Design review of a minibinder for a Corynebacterium CBS domain-containing protein

A loop phenylalanine is the landmark of this site on the target, a CBS domain-containing protein from Corynebacterium. All structures and outcomes here were computed, and none has been tested experimentally.

Target sequence: MTQTQNTIANFFKPKSSISPYSLLPDTVSMHMTDSYIALPEDITVGEALSTYAAEFAGLDDDTCVFLVDDEGYLTSDITLKELREYADRDAYMNTVGAPVKVFVKPEDPAAIRARQLIDGPLSELPVVRSGKLVGVLTDHISERILGRTKAAKKSKKSKGFFSPITAFFGAANN

Starting binder, 64 residues: DFFAELADGEEDFERALRIFERYLKDYGAGDKRVFELKDKIWRSTKSSKRRKALIMLIYDNSDQ

Folding the sequences together gives this model.
């Protein structure tokens, strides 16, 4: 799926023994997912759409497509909708993406960053360590961090129907 | 207008980066003024090298 190894899941598991750190800060790294899309910035739109078609299948239009340089630094992003609608398929991805707007660090307080995502215009917040993408926070994850309280419907970047989170927490808990 | 100066070549771009670094240090990466200046510097060039230099300045100043 992504450029990262999908072994991060073990990193999120609760500690089975007493750890002072497991009793202290609830950090972004405890919740972030490695299920994100990161592509080389030096390919064309057409190459991105054809090469990564399987990775894009079934993803929401507001999914972030992150762009990385040849050293792995996160430089820019574009939504999947914008990418699919981009007319000039010969344009290079590094010309069509927007500069990385915001990012968060793995050690940041989870609730603060979850609220930042929910209240802001982006569908995902990139989690970056030393310039490298290591995970993302999504709306779904952020609502779980905030204690499964009813998330207010975001007036600007919420999904096009009611937040599925307030209606679907019960379903997802099955 | 210093944004017009950003279009004028390598000395002007390097000056824009120095101004941007001062903004990062003075206001922090989350400040709206920092974000707006970043966007303007990014849009002033299509050079991957220059865009990379801008992004690296952000990362270098955020690892403190």
């Amino acid at each position: 799926m992504t450029q990262t190894q999908n072994t991060i899941a073990n990193f999120f598991k609760p500690k089975s023994s007493i750890s002072p750190y497991s009793l202290l800060p609830d950090t972004v790294s405890m919740h972030m997912t490695d299920s994100y899309i990161a592509l080389p910035e030096d390919i064309t739109v057409g190459e991105a759409l054809s090469t990564y078609a399987a990775e894009f299948a079934g993803l929401d239009d507001d999914t972030c497509v992150f762009l990385v340089d040849d050293e792995g630094y996160l430089t820019s992003d574009i939504t999947l909708k914008e990418l699919r609608e981009y007319a000039d398929r010969d344009a290079y991805m590094n010309t069509v993406g927007a500069p990385v707007k915001v990012f968060v660090k793995p050690e940041d307080p989870a609730a603060i960053r979850a609220r930042q995502l929910i209240d802001g215009p982006l569908s995902e917040l990139p989690v970056v360590r030393s310039g490298k993408l290591v995970g993302v926070l999504t709306d779904h994850i952020s609502e779980r961090i905030l204690g499964r309280t009813k998330a207010a419907k975001k007036s600007k970047k919420s999904k096009g129907f009611f937040s599925p989170i307030t209606a679907f927490f019960g379903a997802a808990n099955n | 207008d210093f944004f017009a100066e950003l279009a004028d070549g390598e000395e002007d771009f390097e000056r824009a980066l120095r101004i941007f670094e001062r903004y990062l240090k003075d206001y922090g990466a989350g400040d709206k003024r920092v974000f707006e200046l970043k966007d303007k510097i990014w849009r002033s060039t299509k050079s991957s090298k220059r865009r990379k230099a801008l992004i690296m300045l952000i990362y270098d100043n955020s690892d403190q």

At the start, Ile58, Tyr59 and Ser62 on the binder's fourth helix lay against that landmark, target Phe103. Earlier in the same helix, Lys52 paired with target Asp69 and Glu71. The third helix set Trp42 against target Ser76, Ala98 and Pro99, and Phe35 against target Lys101. Every swap below was made in the binder and judged against the baseline, the best design up to that point.

Trial 1. Carrying Tyr59→Gln, the binder was predicted to attach far less firmly. The tyrosine had hydrogen-bonded to the backbone of target Leu74 and nestled among Leu74, Phe103, Val128 and Gly131. With glutamine, no reliable binding position emerged. Glutamine can form hydrogen bonds too, so the missing aromatic ring was the likely problem.

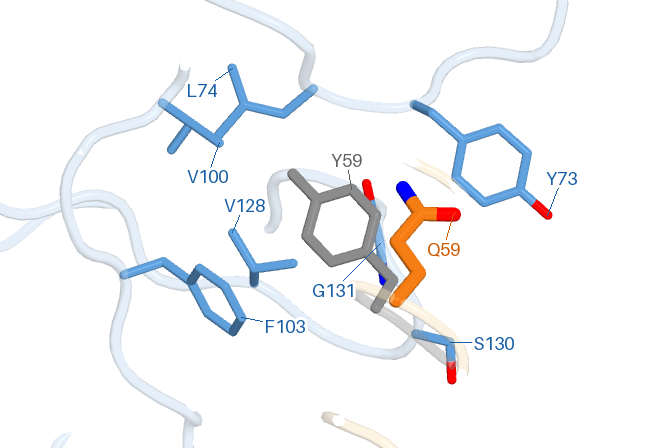
Tyr59→Gln overlaid on the earlier pose, with the old side chain gray, the new one orange, and target residues including Leu74, Phe103 and Val128 blue. In every panel, a dashed line is a polar contact in that particular model; only those that persist from model to model count as bonds in the text.

Trial 2. Under Ile55→Met and Ser62→Ala, both in the fourth helix, predicted affinity held about steady. Methionine kept the contact with target Thr75 and reached Val100, while alanine stayed against target Phe103 and made a backbone hydrogen bond to Lys105. The pose moved, and binder Ser48 gained a hydrogen bond to target Glu41. The added contacts brought no clear benefit, and neither swap was kept.

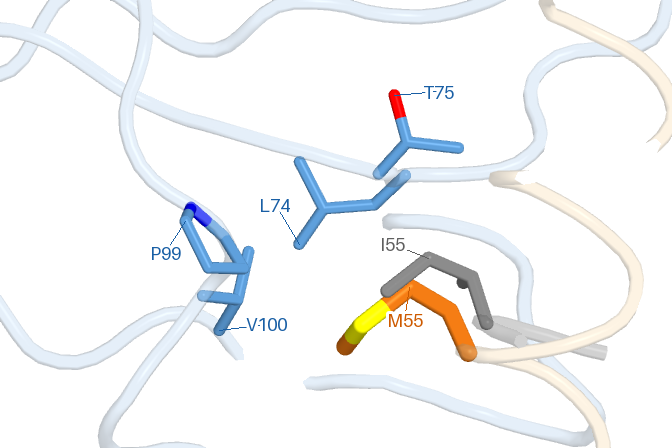
Ile55→Met beside target Thr75, Pro99 and Val100.

Trial 3. For the variant with Lys52→Gln and Tyr59→Arg, computed affinity declined sharply. The binder could not be placed with confidence. Glutamine removed the charge that had paired with target Asp69 and Glu71, and arginine brought a charge into the tyrosine's largely nonpolar niche. Either could have been responsible.

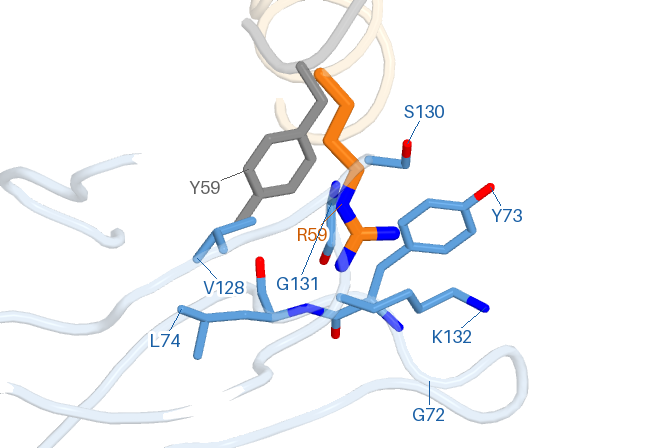
Tyr59→Arg overlaid on the earlier pose, near target Tyr73, Leu74 and Val128.

Trial 4. The Lys38→Leu form was predicted to grip the target more tightly. This third-helix lysine had hydrogen-bonded to the backbone of target Val100 and Lys101, whereas leucine rested against Pro99 and Lys101. As the pose shifted, binder Asp39 gained a salt bridge to target Lys101, and binder Ile55 reached target Pro99. A nonpolar side chain plausibly suited the proline and spared the target lysine a like-charged neighbor. This became the baseline.

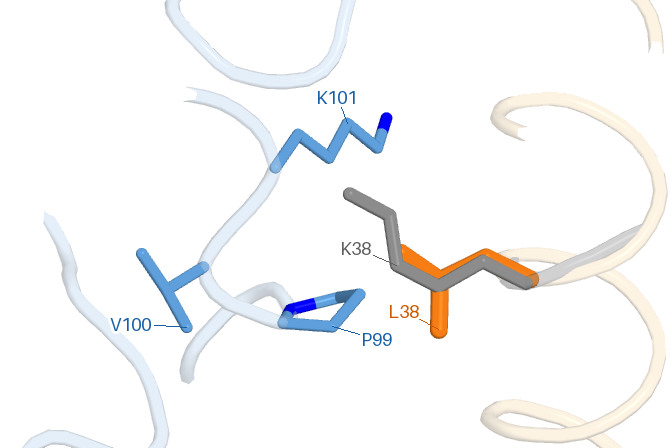
Lys38→Leu near target Pro99, Val100 and Lys101, with the old binder overlaid on the new pose.

Trial 5. With Leu38→Phe, the binder was expected to attach less firmly. Phenylalanine touched target Pro99 but no longer Lys101, and the binder moved. Its Trp42 lost a hydrogen bond to the backbone of target Gly97 and contact with Ala98, and its Ile55 left target Pro99. The ring was probably too bulky here, and leucine stayed.

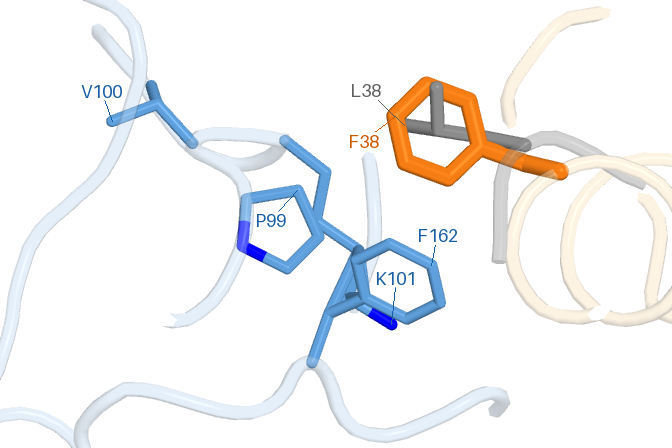
Leu38→Phe beside target Pro99, Lys101 and Phe162.

Trial 6. Under Ile55→Leu, Ile58→Leu and Ser62→Asp, modelled affinity went down steeply. Leu55 held target Thr75 but lost Pro99 and Val100, while Leu58 still met target Phe103. Asp62 only grazed target Lys105, giving up the backbone hydrogen bond there and the packing against Phe103. In the altered pose, binder Trp42 again lost target Gly97 and Ala98. The fit seemed to loosen broadly, with no single swap identifiable as the cause.

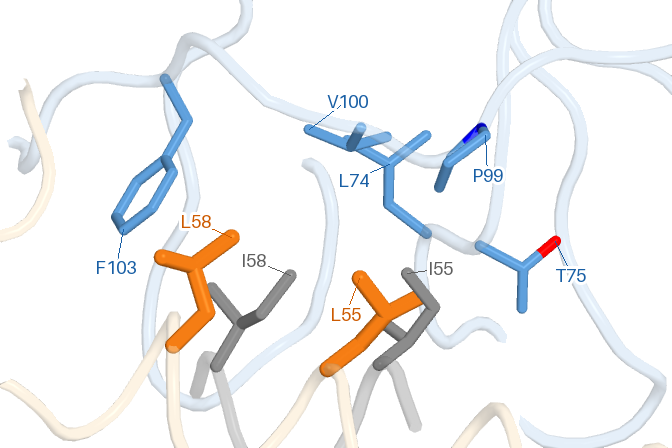
Ile55→Leu and Ile58→Leu near target Thr75, Pro99, Val100 and Phe103.

Trial 7. For the variant with Ala29→Leu and Phe35→Lys, predicted affinity improved. In a binder loop, leucine settled against target Lys101, which alanine had scarcely reached. Lys35 kept phenylalanine's contact with target Lys101 but not with Val102, and binder Trp42 lost target Ala98. Better cover of the target lysine's hydrocarbon stem may have outweighed those losses, though the swaps were not tested separately. Both entered the baseline.

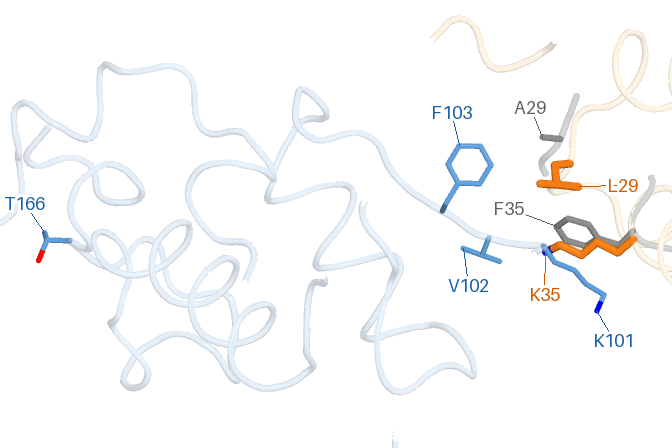
Ala29→Leu and Phe35→Lys near target Lys101, Val102 and Phe103.

Trial 8. The Ile55→Asn form was predicted to grip far less tightly. Asparagine stayed against target Thr75 and hydrogen-bonded to its backbone, but lost Pro99 and Val100. Neither that bond nor a new contact between binder Leu29 and target Phe103 made up the difference, suggesting that this spot needed nonpolar bulk.

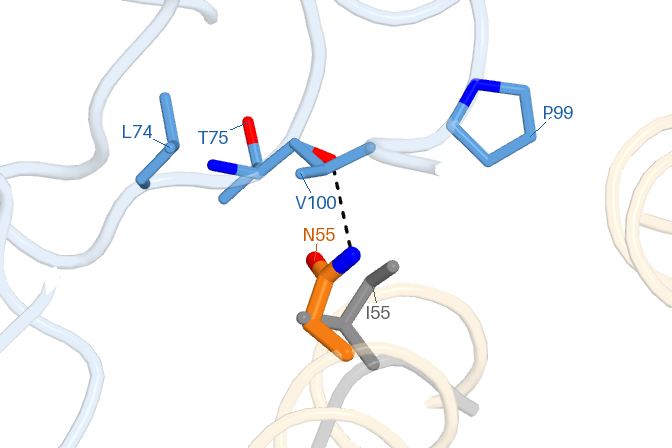
Ile55→Asn beside target Thr75, Pro99 and Val100.

Trial 9. Carrying Lys52→Asn and Ile55→Leu, the binder was expected to attach much less firmly. The short, neutral asparagine lost the salt bridges to target Asp69 and Glu71 and the packing against Tyr73. Leucine again reached only target Thr75, and binder Trp42 lost its hold on target Ser76 and Gly97. Lost charge pairing and leucine's different branching could both have contributed.

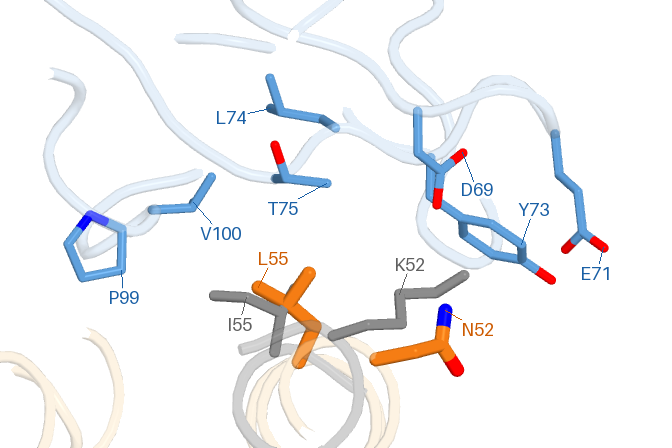
Lys52→Asn and Ile55→Leu near target Asp69, Glu71, Tyr73 and Thr75.

Trial 10. Under Leu29→Arg and Tyr59→Lys, computed affinity went far down. No dependable pose was found. Arginine may have been repelled by target Lys101, where leucine had rested, but losing the tyrosine could have been enough, as it was in trial 1.

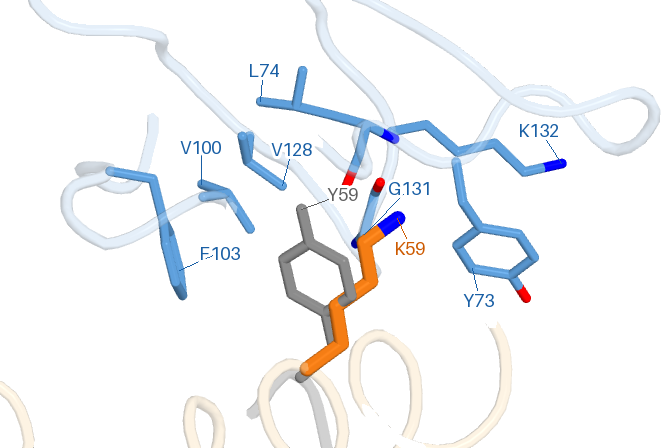
Tyr59→Lys overlaid on the earlier pose, near target Leu74, Phe103 and Val128.

Trial 11. For the variant with Gly30→Gln, Arg43→Phe and Arg51→Lys, modelled affinity improved. Neither Gly30 in the loop nor Arg43 in the third helix had touched the target consistently. Now Gln30 hydrogen-bonded to the backbone of target Lys101, and Phe43 lay against target Pro99, Pro164 and Phe168, a nonpolar patch well suited to a ring. In the fourth helix, Lys51 leaned on target Asn94 in place of arginine's hydrogen bond to its backbone. The wider interface probably explained the gain, and all three swaps were kept.

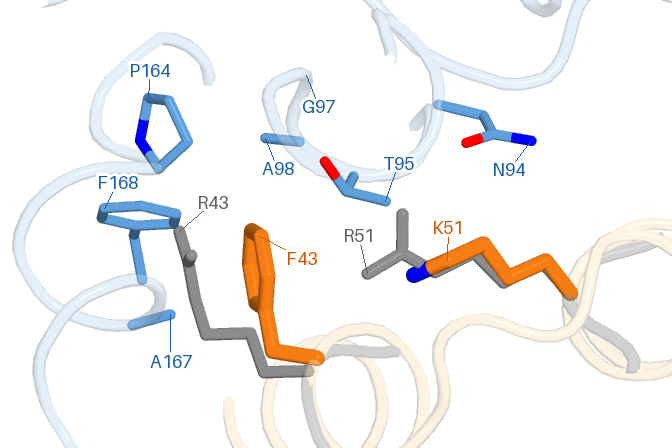
Arg43→Phe and Arg51→Lys near target Asn94, Pro164 and Phe168, with the old binder overlaid on the new pose.

Trial 12. The form with Leu38→Asp, Asp39→Ser and Ser48→Met was predicted to grip far less tightly. It had no trustworthy pose. The swaps put a charge where leucine had met target Pro99, removed the salt-bridge partner of target Lys101, and replaced the fourth-helix serine that had hydrogen-bonded to target Asn94. Their individual costs could not be separated.

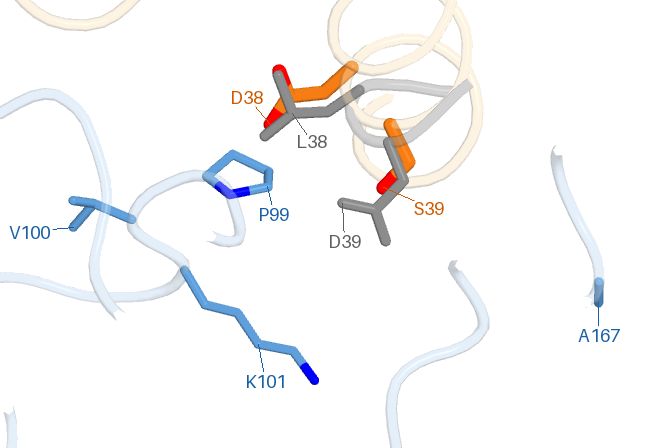
Leu38→Asp and Asp39→Ser near target Pro99, Val100 and Lys101.

Trial 13. Carrying Gln30→His, Phe43→Leu and Tyr59→Ile, the binder was expected to attach far less firmly. Its placement was again uncertain. Isoleucine is nonpolar but lacks the reach and hydroxyl that tyrosine had offered target Leu74, so hydrophobicity alone may not have sufficed. The other swaps could also have disturbed contacts with target Lys101 and the patch around Phe168.

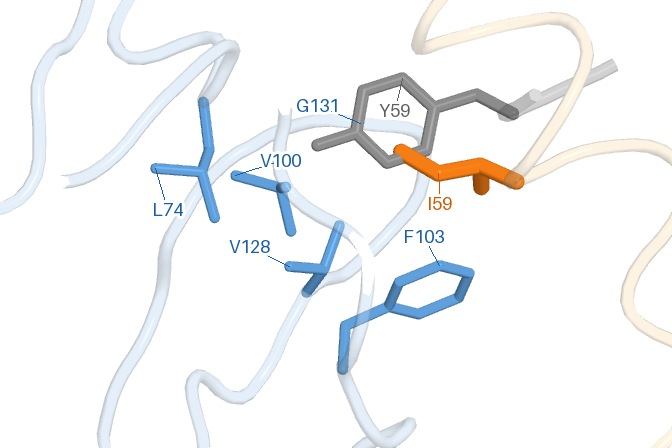
Tyr59→Ile beside target Leu74, Phe103 and Val128.

Trial 14. Under Gln64→Asn, predicted affinity held roughly steady. Both amides, at the binder's C-terminus, merely brushed target Lys105, so shortening the side chain probably had little to disturb. The baseline kept glutamine.

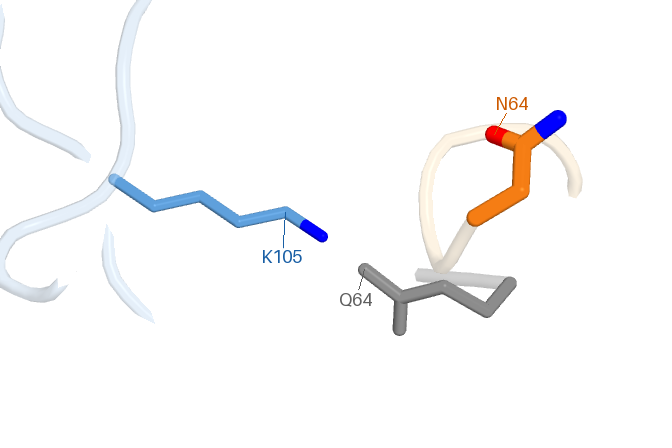
Gln64→Asn beside target Lys105.

Trial 15. For the Arg15→Leu variant, computed affinity was essentially unchanged. Neither side chain at this second-helix position made lasting contact with the target, which likely explained why the lost charge mattered so little. The swap was not adopted.

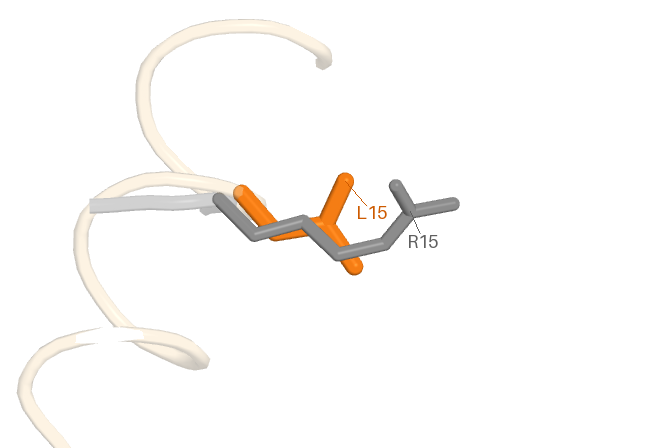
Arg15→Leu, with no target residue close enough to be drawn.

Trial 16. The form with Asp1→Ser and Ser48→Lys was predicted to grip about as tightly. The binder's first residue had no stable target contact before or after. Lys48 exchanged serine's hydrogen bond to target Asn94 for a salt bridge to target Asp42, apparently an even trade. The baseline stood.

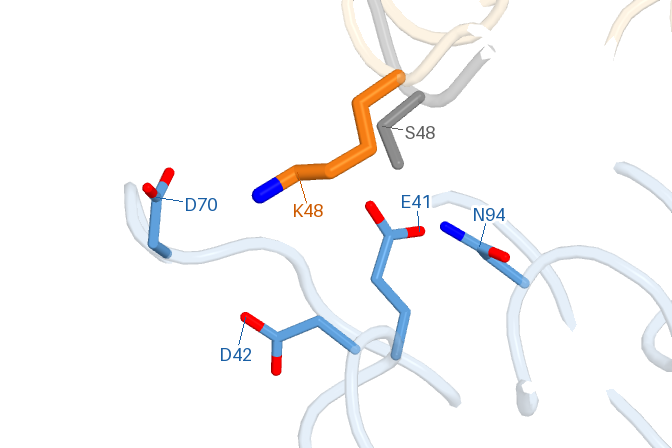
Ser48→Lys near target Glu41, Asp42, Asp70 and Asn94.

The best design came from trial 11 and carried Ala29→Leu, Gly30→Gln, Phe35→Lys, Lys38→Leu, Arg43→Phe and Arg51→Lys. It was predicted to bind far better than the starting binder, with a confidently modelled interface.

Final binder: DFFAELADGEEDFERALRIFERYLKDYGLQDKRVKELLDKIWFSTKSSKRKKALIMLIYDNSDQ

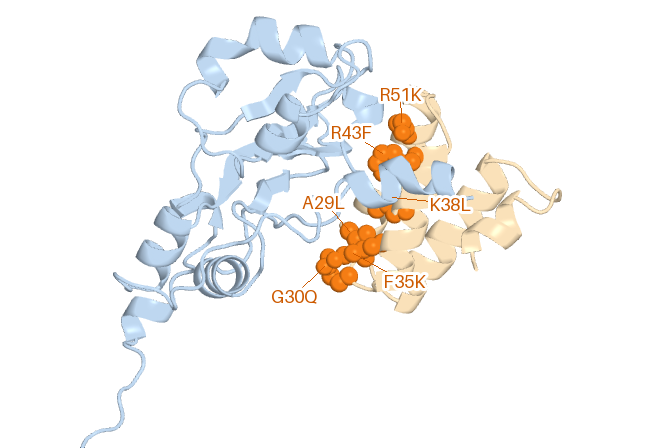
The final complex, with the target pale blue, the binder pale orange, and side chains that differ from the start as orange spheres.

On the binder's fourth helix, the predictions favored tyrosine at 59 for the niche by target Leu74 and Phe103, and isoleucine at 55 against target Thr75 and Val100, although methionine was tolerated in an early pair of swaps. Lysine at 52 matched target Asp69 and Glu71, but was never swapped alone. On the third helix, they favored leucine at 38 against target Pro99, accompanied by an acid at 39 for target Lys101 and by Trp42, which was never varied. Binder Phe43 on the nonpolar patch, and Leu29 and Gln30 around target Lys101, were supported only as parts of combined swaps.

The clearest things to avoid were losing the tyrosine at 59, a small polar residue at 55, and a charge or bulky ring at 38. Leucine at 55 appeared only in designs predicted to be far weaker. Binder positions 1, 15 and 64 tolerated the swaps tried, and 48 accepted serine or lysine. Overall, the predictions favored closely fitted nonpolar side chains along the target's Pro99 to Phe103 loop, supported by hydrogen bonds to its backbone and complementary charges nearby.